The binder covered a surface of NusG, a bacterial transcription factor, here from Clostridia incertae sedis, that was made up of β-strands, adjoining loops and a short stretch of helix. It mixed exposed hydrophobic side chains with charged residues and accessible backbone. The starting design was a 65-residue minibinder that met this surface with two helices.

Target sequence: MADLVQPQWYVVHTYSGYENKVKANLEKIIENNGLEDMIQEISIPIEEAIEIKNNRRRTVQRKLLPGYVLVKMRMTEDSWYVVRNTRGVTGFVGGSRPTPLSETDFASIGQTQEIVRVDIEPGDEVRILAGPFKDWTGRVTEIDKQLKRIRVLVTMLKRELAIDLAYDEVVRIAD

Starting binder: SVEEEIREAVRNFSPPIMRIIREIEENEDDEELRRRLERSLAAPLRALAIIIRLIMEQELEERSQ

All structures and binding effects described here were predicted by computation, and none was measured. Each mutant was built from, and compared with, the best design so far, called the reference.

## Mutant 1

Histidine in place of Arg36, in the binder's second helix, was predicted to be tolerated. The arginine had rested against target Ile50, near the like charge of target Arg57, whereas histidine only grazed target Asp168. Lost packing and relieved repulsion may have offset each other. The edit was not kept.

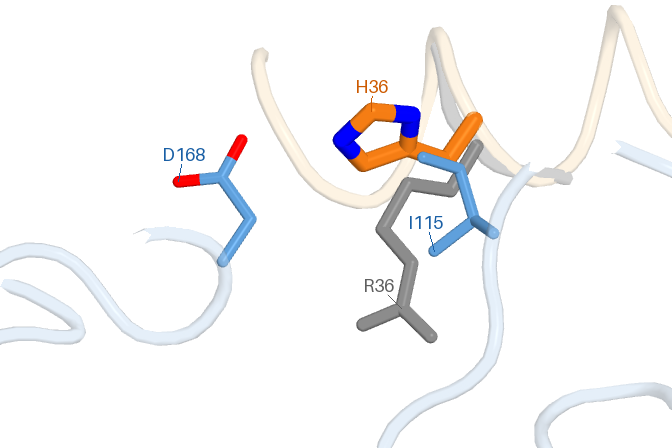
Histidine in place of Arg36 near target Ile115 and Asp168, with the old binder overlaid on the new pose, the old side chain gray, the new one orange and target residues blue. Each close-up shows one of several predicted models, with close polar atoms joined by dashes; only those that persist from model to model count as bonds in the text.

## Mutant 2

Threonine in place of Glu61, late in the second helix, left predicted affinity essentially unchanged. Glutamate had only brushed target Thr99, and threonine found no lasting partner. Binder Gln58 also lost contact with target Arg97, suggesting that this edge contributed little. The reference stood.

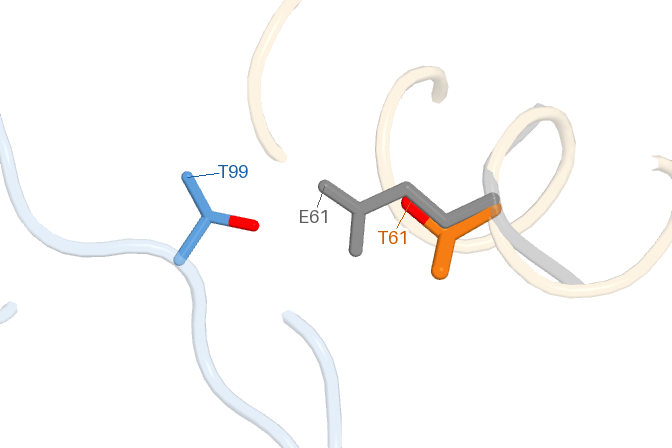
Threonine in place of Glu61, with target Thr99.

## Mutant 3

Lysine in place of Ala9, together with tyrosine in place of Leu33, produced a large predicted loss. In the first helix, Ala9 had lightly touched target Tyr68; in the second, Leu33 had lain against target Arg57. The mutant could not be placed reliably. Either larger side chain might have crowded the interface, and both were discarded.

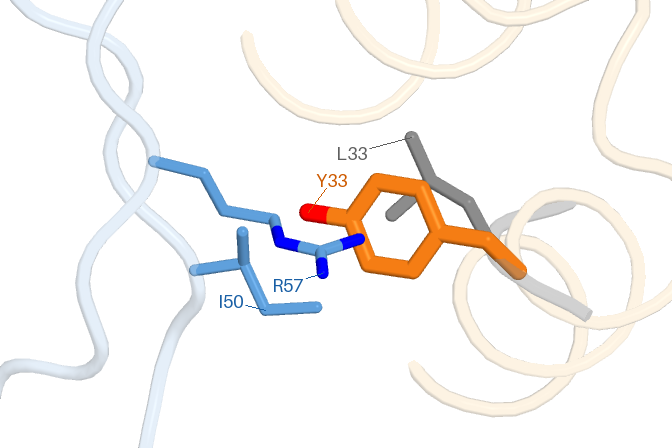
Tyrosine in place of Leu33, overlaid on the earlier pose, with target Ile50 and Arg57.

## Mutant 4

With aspartate in place of Glu8, in the first helix, the modelled interaction was about as strong as before. Glutamate had leaned on target His13 and hydrogen-bonded to it, while the shorter aspartate scarcely reached His13 and Tyr68. That bond therefore appeared dispensable. Glu8 was retained.

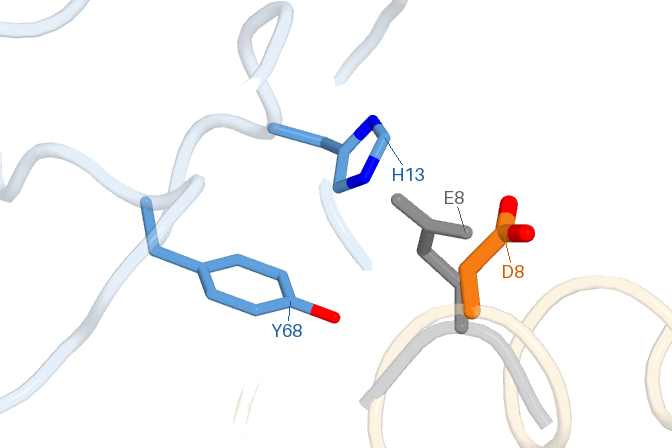
Aspartate in place of Glu8, with target His13 and Tyr68.

## Mutant 5

Glutamate in place of the binder's Ile50 was predicted to be severely damaging. This second-helix isoleucine had sat against target Asp105 and Ile109, and without it no dependable binding arrangement emerged. A carboxylate probably suited neither the acidic neighbour nor the hydrophobic one. The edit was dropped.

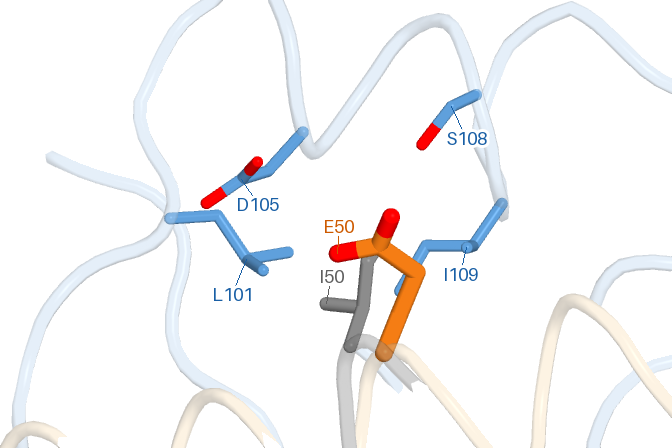
Glutamate in place of binder Ile50, with target Leu101, Asp105, Ser108 and Ile109.

## Mutant 6

Glutamine in place of Glu5, early in the first helix, was neutral in silico. Both side chains hydrogen-bonded to the backbone of target Gly94, so the negative charge seemed unnecessary. The reference did not change.

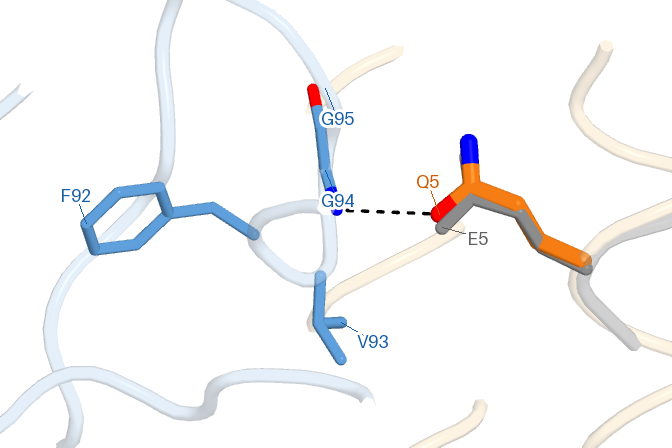
Glutamine in place of Glu5, with target Phe92 through Gly95.

## Mutant 7

Threonine in place of Asn12, in the first helix, sharply decreased predicted affinity. Asparagine had hydrogen-bonded to the backbone of target Pro66 and nestled against Pro66 and Tyr68. Threonine kept only the packing against Pro66, plausibly because its short, branched side chain could not reach the carbonyl as the amide had. Asn12 stayed.

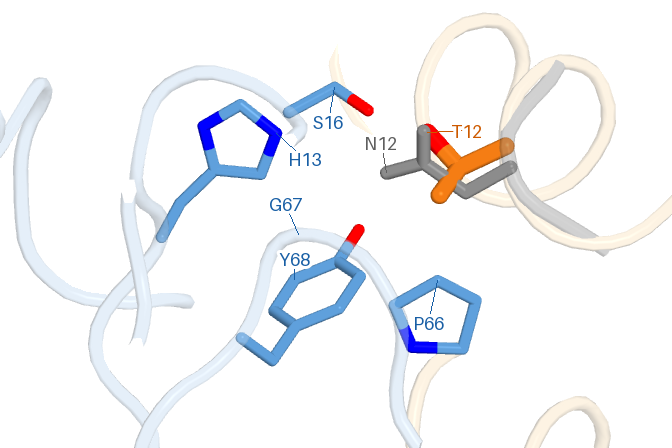
Threonine in place of Asn12, with target His13, Ser16 and Pro66 through Tyr68.

## Mutant 8

The mutant with tyrosine in place of Arg53 underperformed in silico. From the second helix, arginine had formed a salt bridge with target Asp105, whereas tyrosine held no consistent contact. Binder Glu57 gained contact with target Thr99, and binder Gln58 left target Gly94. The missing charge pair was the likeliest cause, and the edit was rejected.

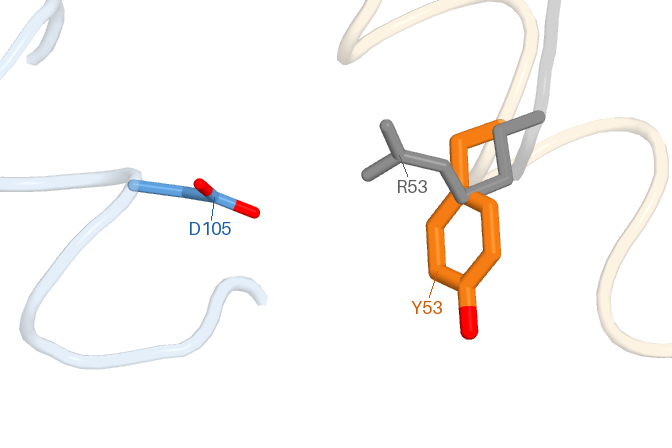
Tyrosine in place of Arg53, with target Asp105.

## Mutant 9

Tyrosine in place of Phe13, combined with tyrosine in place of Leu33, made the modelled interaction much weaker. Phe13, in the first helix, had fitted against target Leu65, Pro66 and Tyr68, and Leu33 against target Arg57. The mutant's position on the target was uncertain. Tyr33 was shared with mutant 3, making it a suspect, but it was never tested alone, and an added hydroxyl at position 13 could also have interfered. Neither edit was kept.

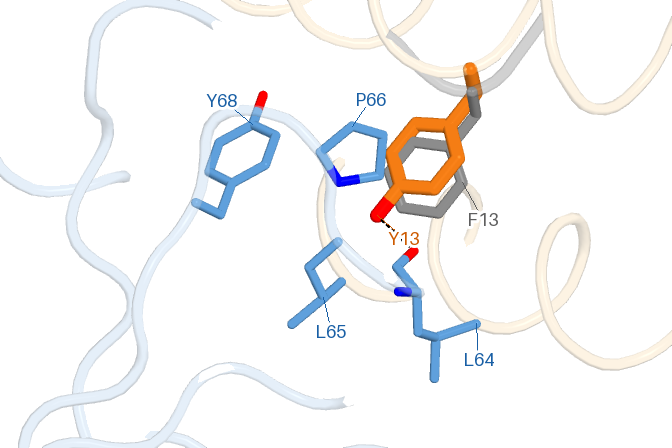
Tyrosine in place of Phe13, with target Leu64, Leu65, Pro66 and Tyr68.

## Mutant 10

Glutamine in place of Glu23 and valine in place of Ser40 were together predicted to be advantageous. In the first helix, Glu23 had rested on target Ile52, whereas glutamine hydrogen-bonded to the backbone of target Ile50. In the second, Ser40 had lacked a regular partner, and valine skimmed target Glu47, Glu48 and Ala49. Binder Arg36 gained a hydrogen bond to target Thr59, while binder Glu5 lost its bond to target Gly94.

An amide can donate a hydrogen bond to exposed backbone, as a carboxylate cannot, and valine may have stabilised the helix relative to serine. Their contributions were not separated. This mutant became the reference.

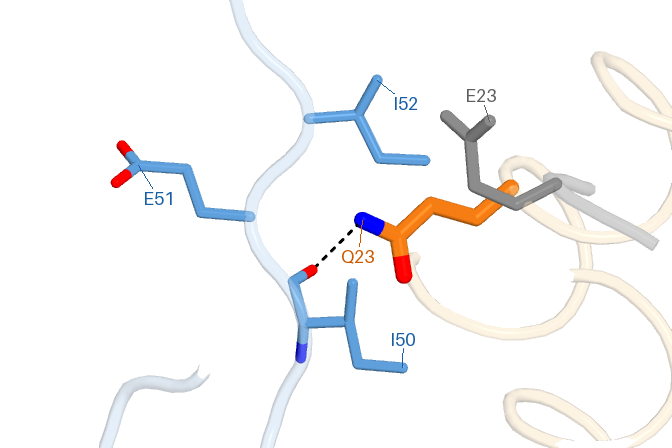
Glutamine in place of Glu23, with target Ile50, Glu51 and Ile52.

## Mutant 11

A large predicted loss followed from glutamate in place of Leu37, in the second helix. Leucine had covered target Ile50, which glutamate hardly contacted. Binder Gln23 and Leu33 also lost their hold on that residue, and the salt bridge between binder Asp30 and target Arg57 broke, although binder Ile51 gained contact with target Leu65. The charge apparently disrupted a hydrophobic cluster. Leu37 was retained.

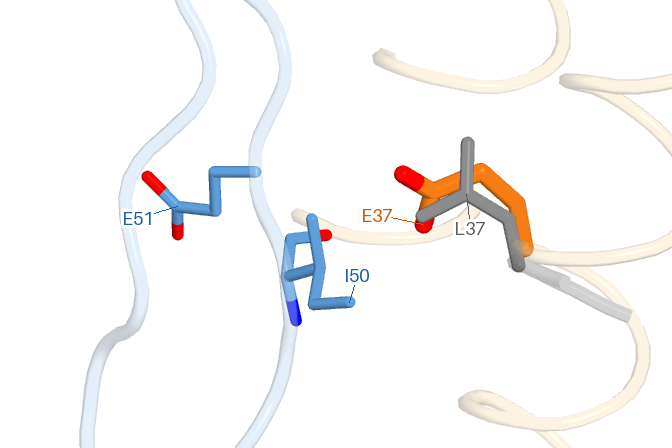
Glutamate in place of Leu37, with target Ile50 and Glu51.

## Mutant 12

Serine in place of Glu8, with aspartate in place of Asn12, greatly decreased predicted affinity. Serine preserved the hydrogen bond to target His13 but not the packing. Aspartate, lacking an amide donor, gave up the bond to the backbone of target Pro66 and only skirted the surrounding residues. Mutants 4 and 7 pointed toward position 12, but this pairing could not establish the cause. Both edits were dropped.

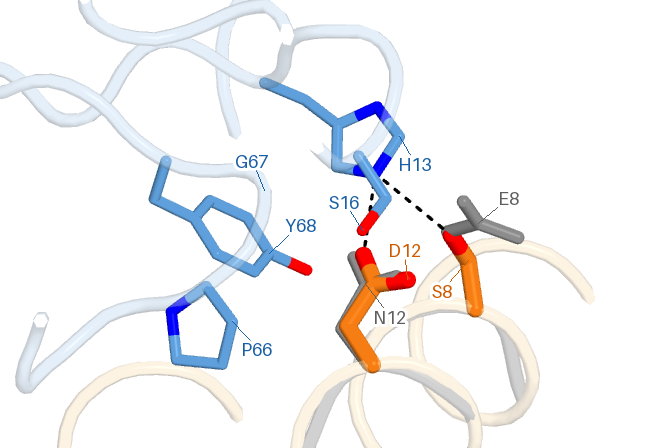
Serine in place of Glu8 and aspartate in place of Asn12, with the old binder overlaid on the new pose, near target His13, Pro66 and Tyr68.

## Mutant 13

Histidine in place of Phe13 was predicted to be highly damaging. The new ring still met target Leu65, Pro66 and Tyr68 and added a hydrogen bond to the backbone of target Leu64, while binder Ile51 gained contact with target Leu65. These contacts did not explain the loss, although burying a polar ring in a hydrophobic site may have been costly. Phe13 stayed.

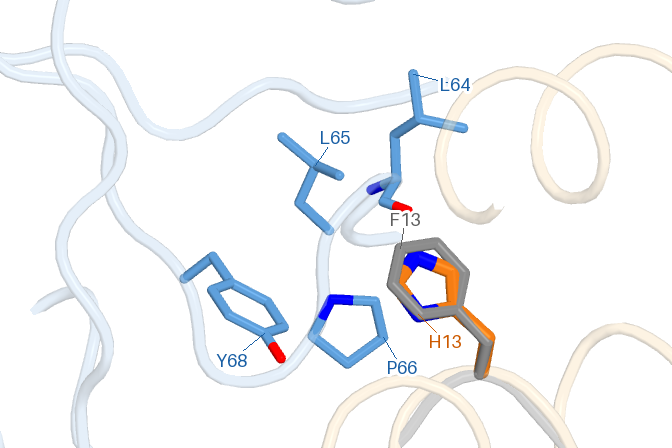
Histidine in place of Phe13, with the old binder overlaid on the new pose, near target Leu64, Leu65, Pro66 and Tyr68.

## Mutant 14

With proline in place of Leu54, the modelled interaction became far weaker. Leucine had spanned target Val11, Thr99 and Leu101, and proline reached only Thr99. Contacts shifted elsewhere too: binder Glu5, Ala9 and Ile51 gained some, while Leu33, Arg36 and Pro44 lost some. Proline probably both vacated a hydrophobic patch and distorted the second helix. The edit was discarded.

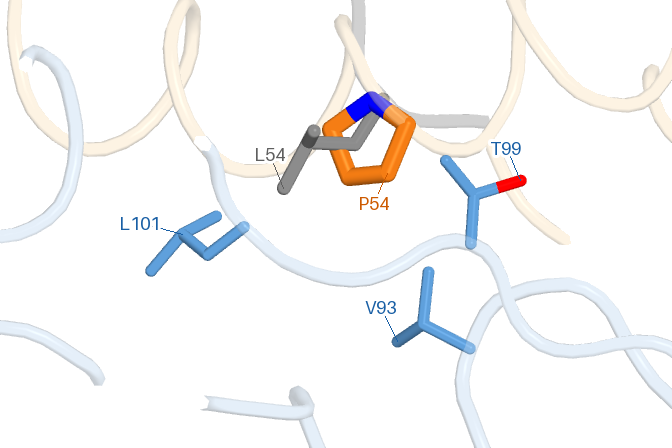
Proline in place of Leu54, with the old binder overlaid on the new pose, near target Val93, Thr99 and Leu101.

## Mutant 15

Tyrosine in place of Pro44, midway along the second helix, increased predicted affinity. Proline had touched only target Leu64. Tyrosine kept that contact, extended across target Glu47 and Lys63, and hydrogen-bonded to the backbone of Lys63. Binder Val40 also settled against target Glu48. A broad ring with a polar tip seemed well matched to this partly charged surface, and removing proline may have regularised the helix. This mutant became the reference.

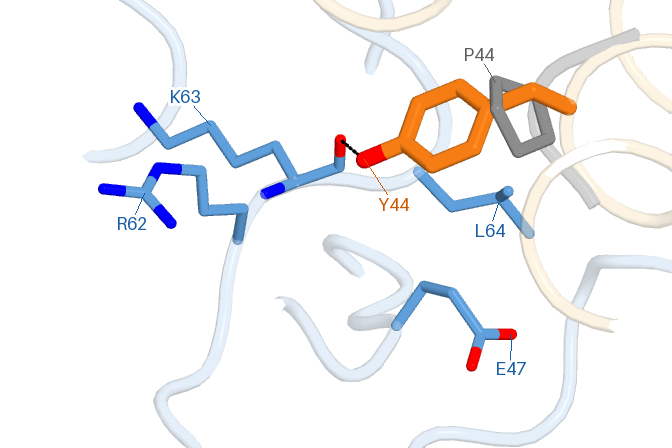
Tyrosine in place of Pro44, with target Glu47, Arg62, Lys63 and Leu64.

## Mutant 16

Arginine in place of Glu61 gave no clear predicted gain or loss. Glutamate had grazed target Arg97, whereas arginine hydrogen-bonded to the backbone of Arg97 and to target Thr99. Such peripheral bonds may do little more than replace bonds to water, consistent with the tolerance of threonine here. The edit was not adopted.

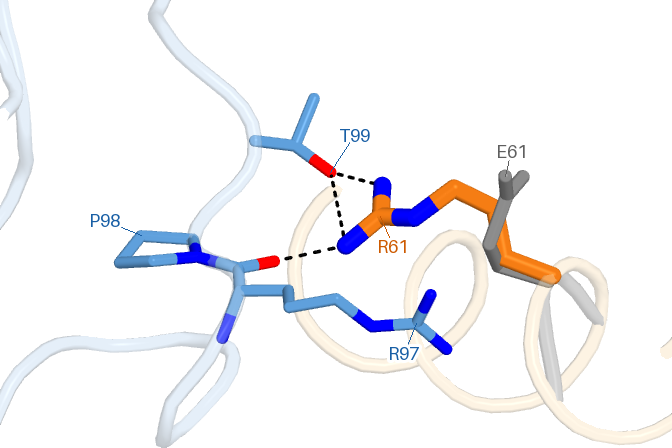
Arginine in place of Glu61, with target Arg97, Pro98 and Thr99.

## Mutant 17

The mutant carrying aspartate in place of Asn12 and asparagine in place of Ala47 underperformed in silico. Aspartate traded the backbone bond to target Pro66 for a bond to target His13, which binder Glu8 released, and lay against target Pro66 and Gly67. In the second helix, Ala47 had abutted target Leu64; asparagine bonded to the backbones of target Leu64 and Ile109 and pressed against Leu65 and Ile109. Binder Tyr44 and Arg46 also gained contacts. The added interactions did not account for the loss, which could not be assigned to either edit. Neither was kept.

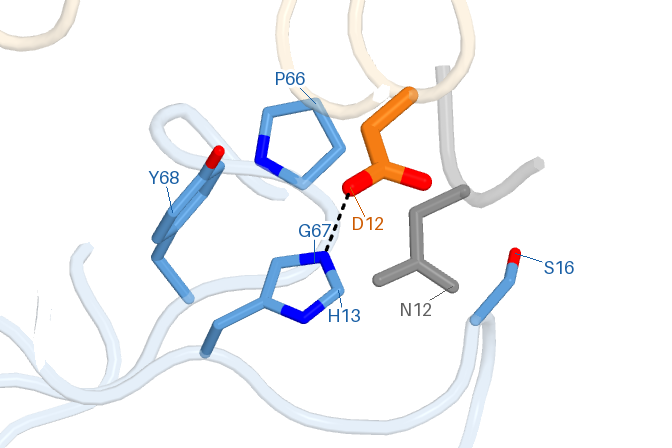
Aspartate in place of Asn12, with target His13, Ser16 and Pro66 through Tyr68.

## Mutant 18

Histidine in place of Arg36, alongside glycine in place of Gln58, was predicted to be tolerated. Arg36 had by now formed a salt bridge with target Glu48, besides contacting target Ile50 and Thr59. Histidine instead lay against target Ala49 and Ile50 and bonded to the latter's backbone. Glycine kept only a faint trace of the glutamine's contact with target Gly94. Binder Gln23 and Leu33 shifted toward target Ile52, and binder Leu37 left target Ile50, so the region appeared able to rearrange at little net cost. The reference stood.

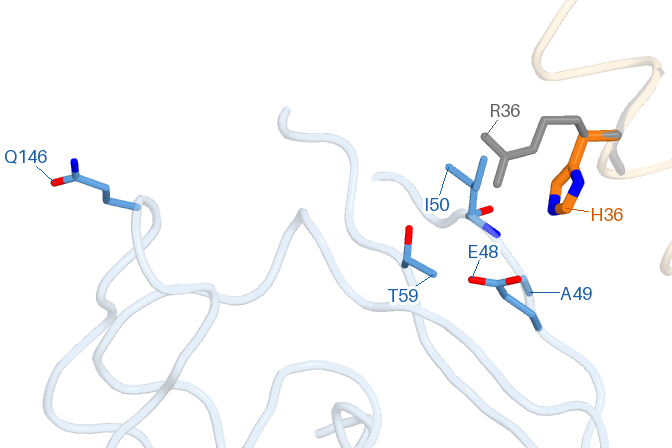
Histidine in place of Arg36, with target Glu48, Ala49, Ile50 and Thr59.

## Mutant 19

Asparagine in place of Ala47, on its own, weakened the modelled interaction. It exchanged alanine's packing against target Leu64 for a backbone hydrogen bond and contacts with target Leu65 and Ile109. Binder Arg39 and Arg46 gained interactions with target Glu114 and Ser108, respectively, but binder Asn12 and Gln23 lost their backbone bonds and Arg36 its salt bridge. A larger, polar residue probably fitted this hydrophobic site poorly, which could also have accounted for mutant 17. Ala47 was retained.

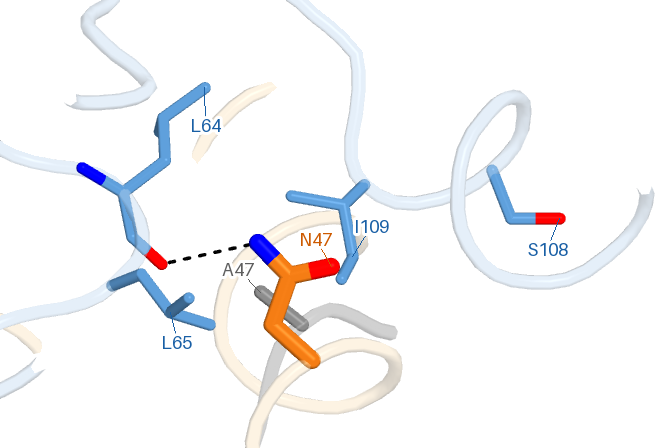
Asparagine in place of Ala47, with target Leu64, Leu65, Ser108 and Ile109.

## The final design and the target's preferences

Mutant 15 was the best design overall, carrying glutamine in place of Glu23, valine in place of Ser40 and tyrosine in place of Pro44. It far outperformed the starting design in silico, and its interface was predicted with confidence.

Final binder: SVEEEIREAVRNFSPPIMRIIRQIEENEDDEELRRRLERVLAAYLRALAIIIRLIMEQELEERSQ

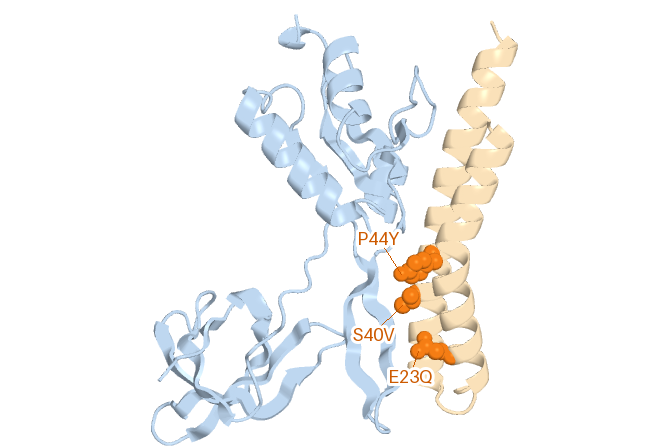
The final complex, with the target pale blue, the binder pale orange and side chains that differ from the start as orange spheres.

The predictions favored a hydrophobic core of binder residues: Phe13 against target Leu65, Pro66 and Tyr68; Leu37 against target Ile50; Ile50 against target Asp105 and Ile109; and Leu54 against target Val11, Thr99 and Leu101. Beside target Leu64, they favored a small alanine at binder position 47 and a large tyrosine at 44. Among polar binder residues, they favored Asn12 for the backbone of target Pro66, Arg53 for target Asp105, and Gln23 in combination with Val40. Binder positions 5, 8, 36, 58 and 61 accepted the replacements tried, apart from serine at 8, which appeared only in a damaging pair.

The predictions argued against charged or polar side chains in the core, proline at 54, threonine at 12, tyrosine at 53 and, less certainly, tyrosine at 33. They favored added hydrogen bonds only where the existing hydrophobic fit was preserved.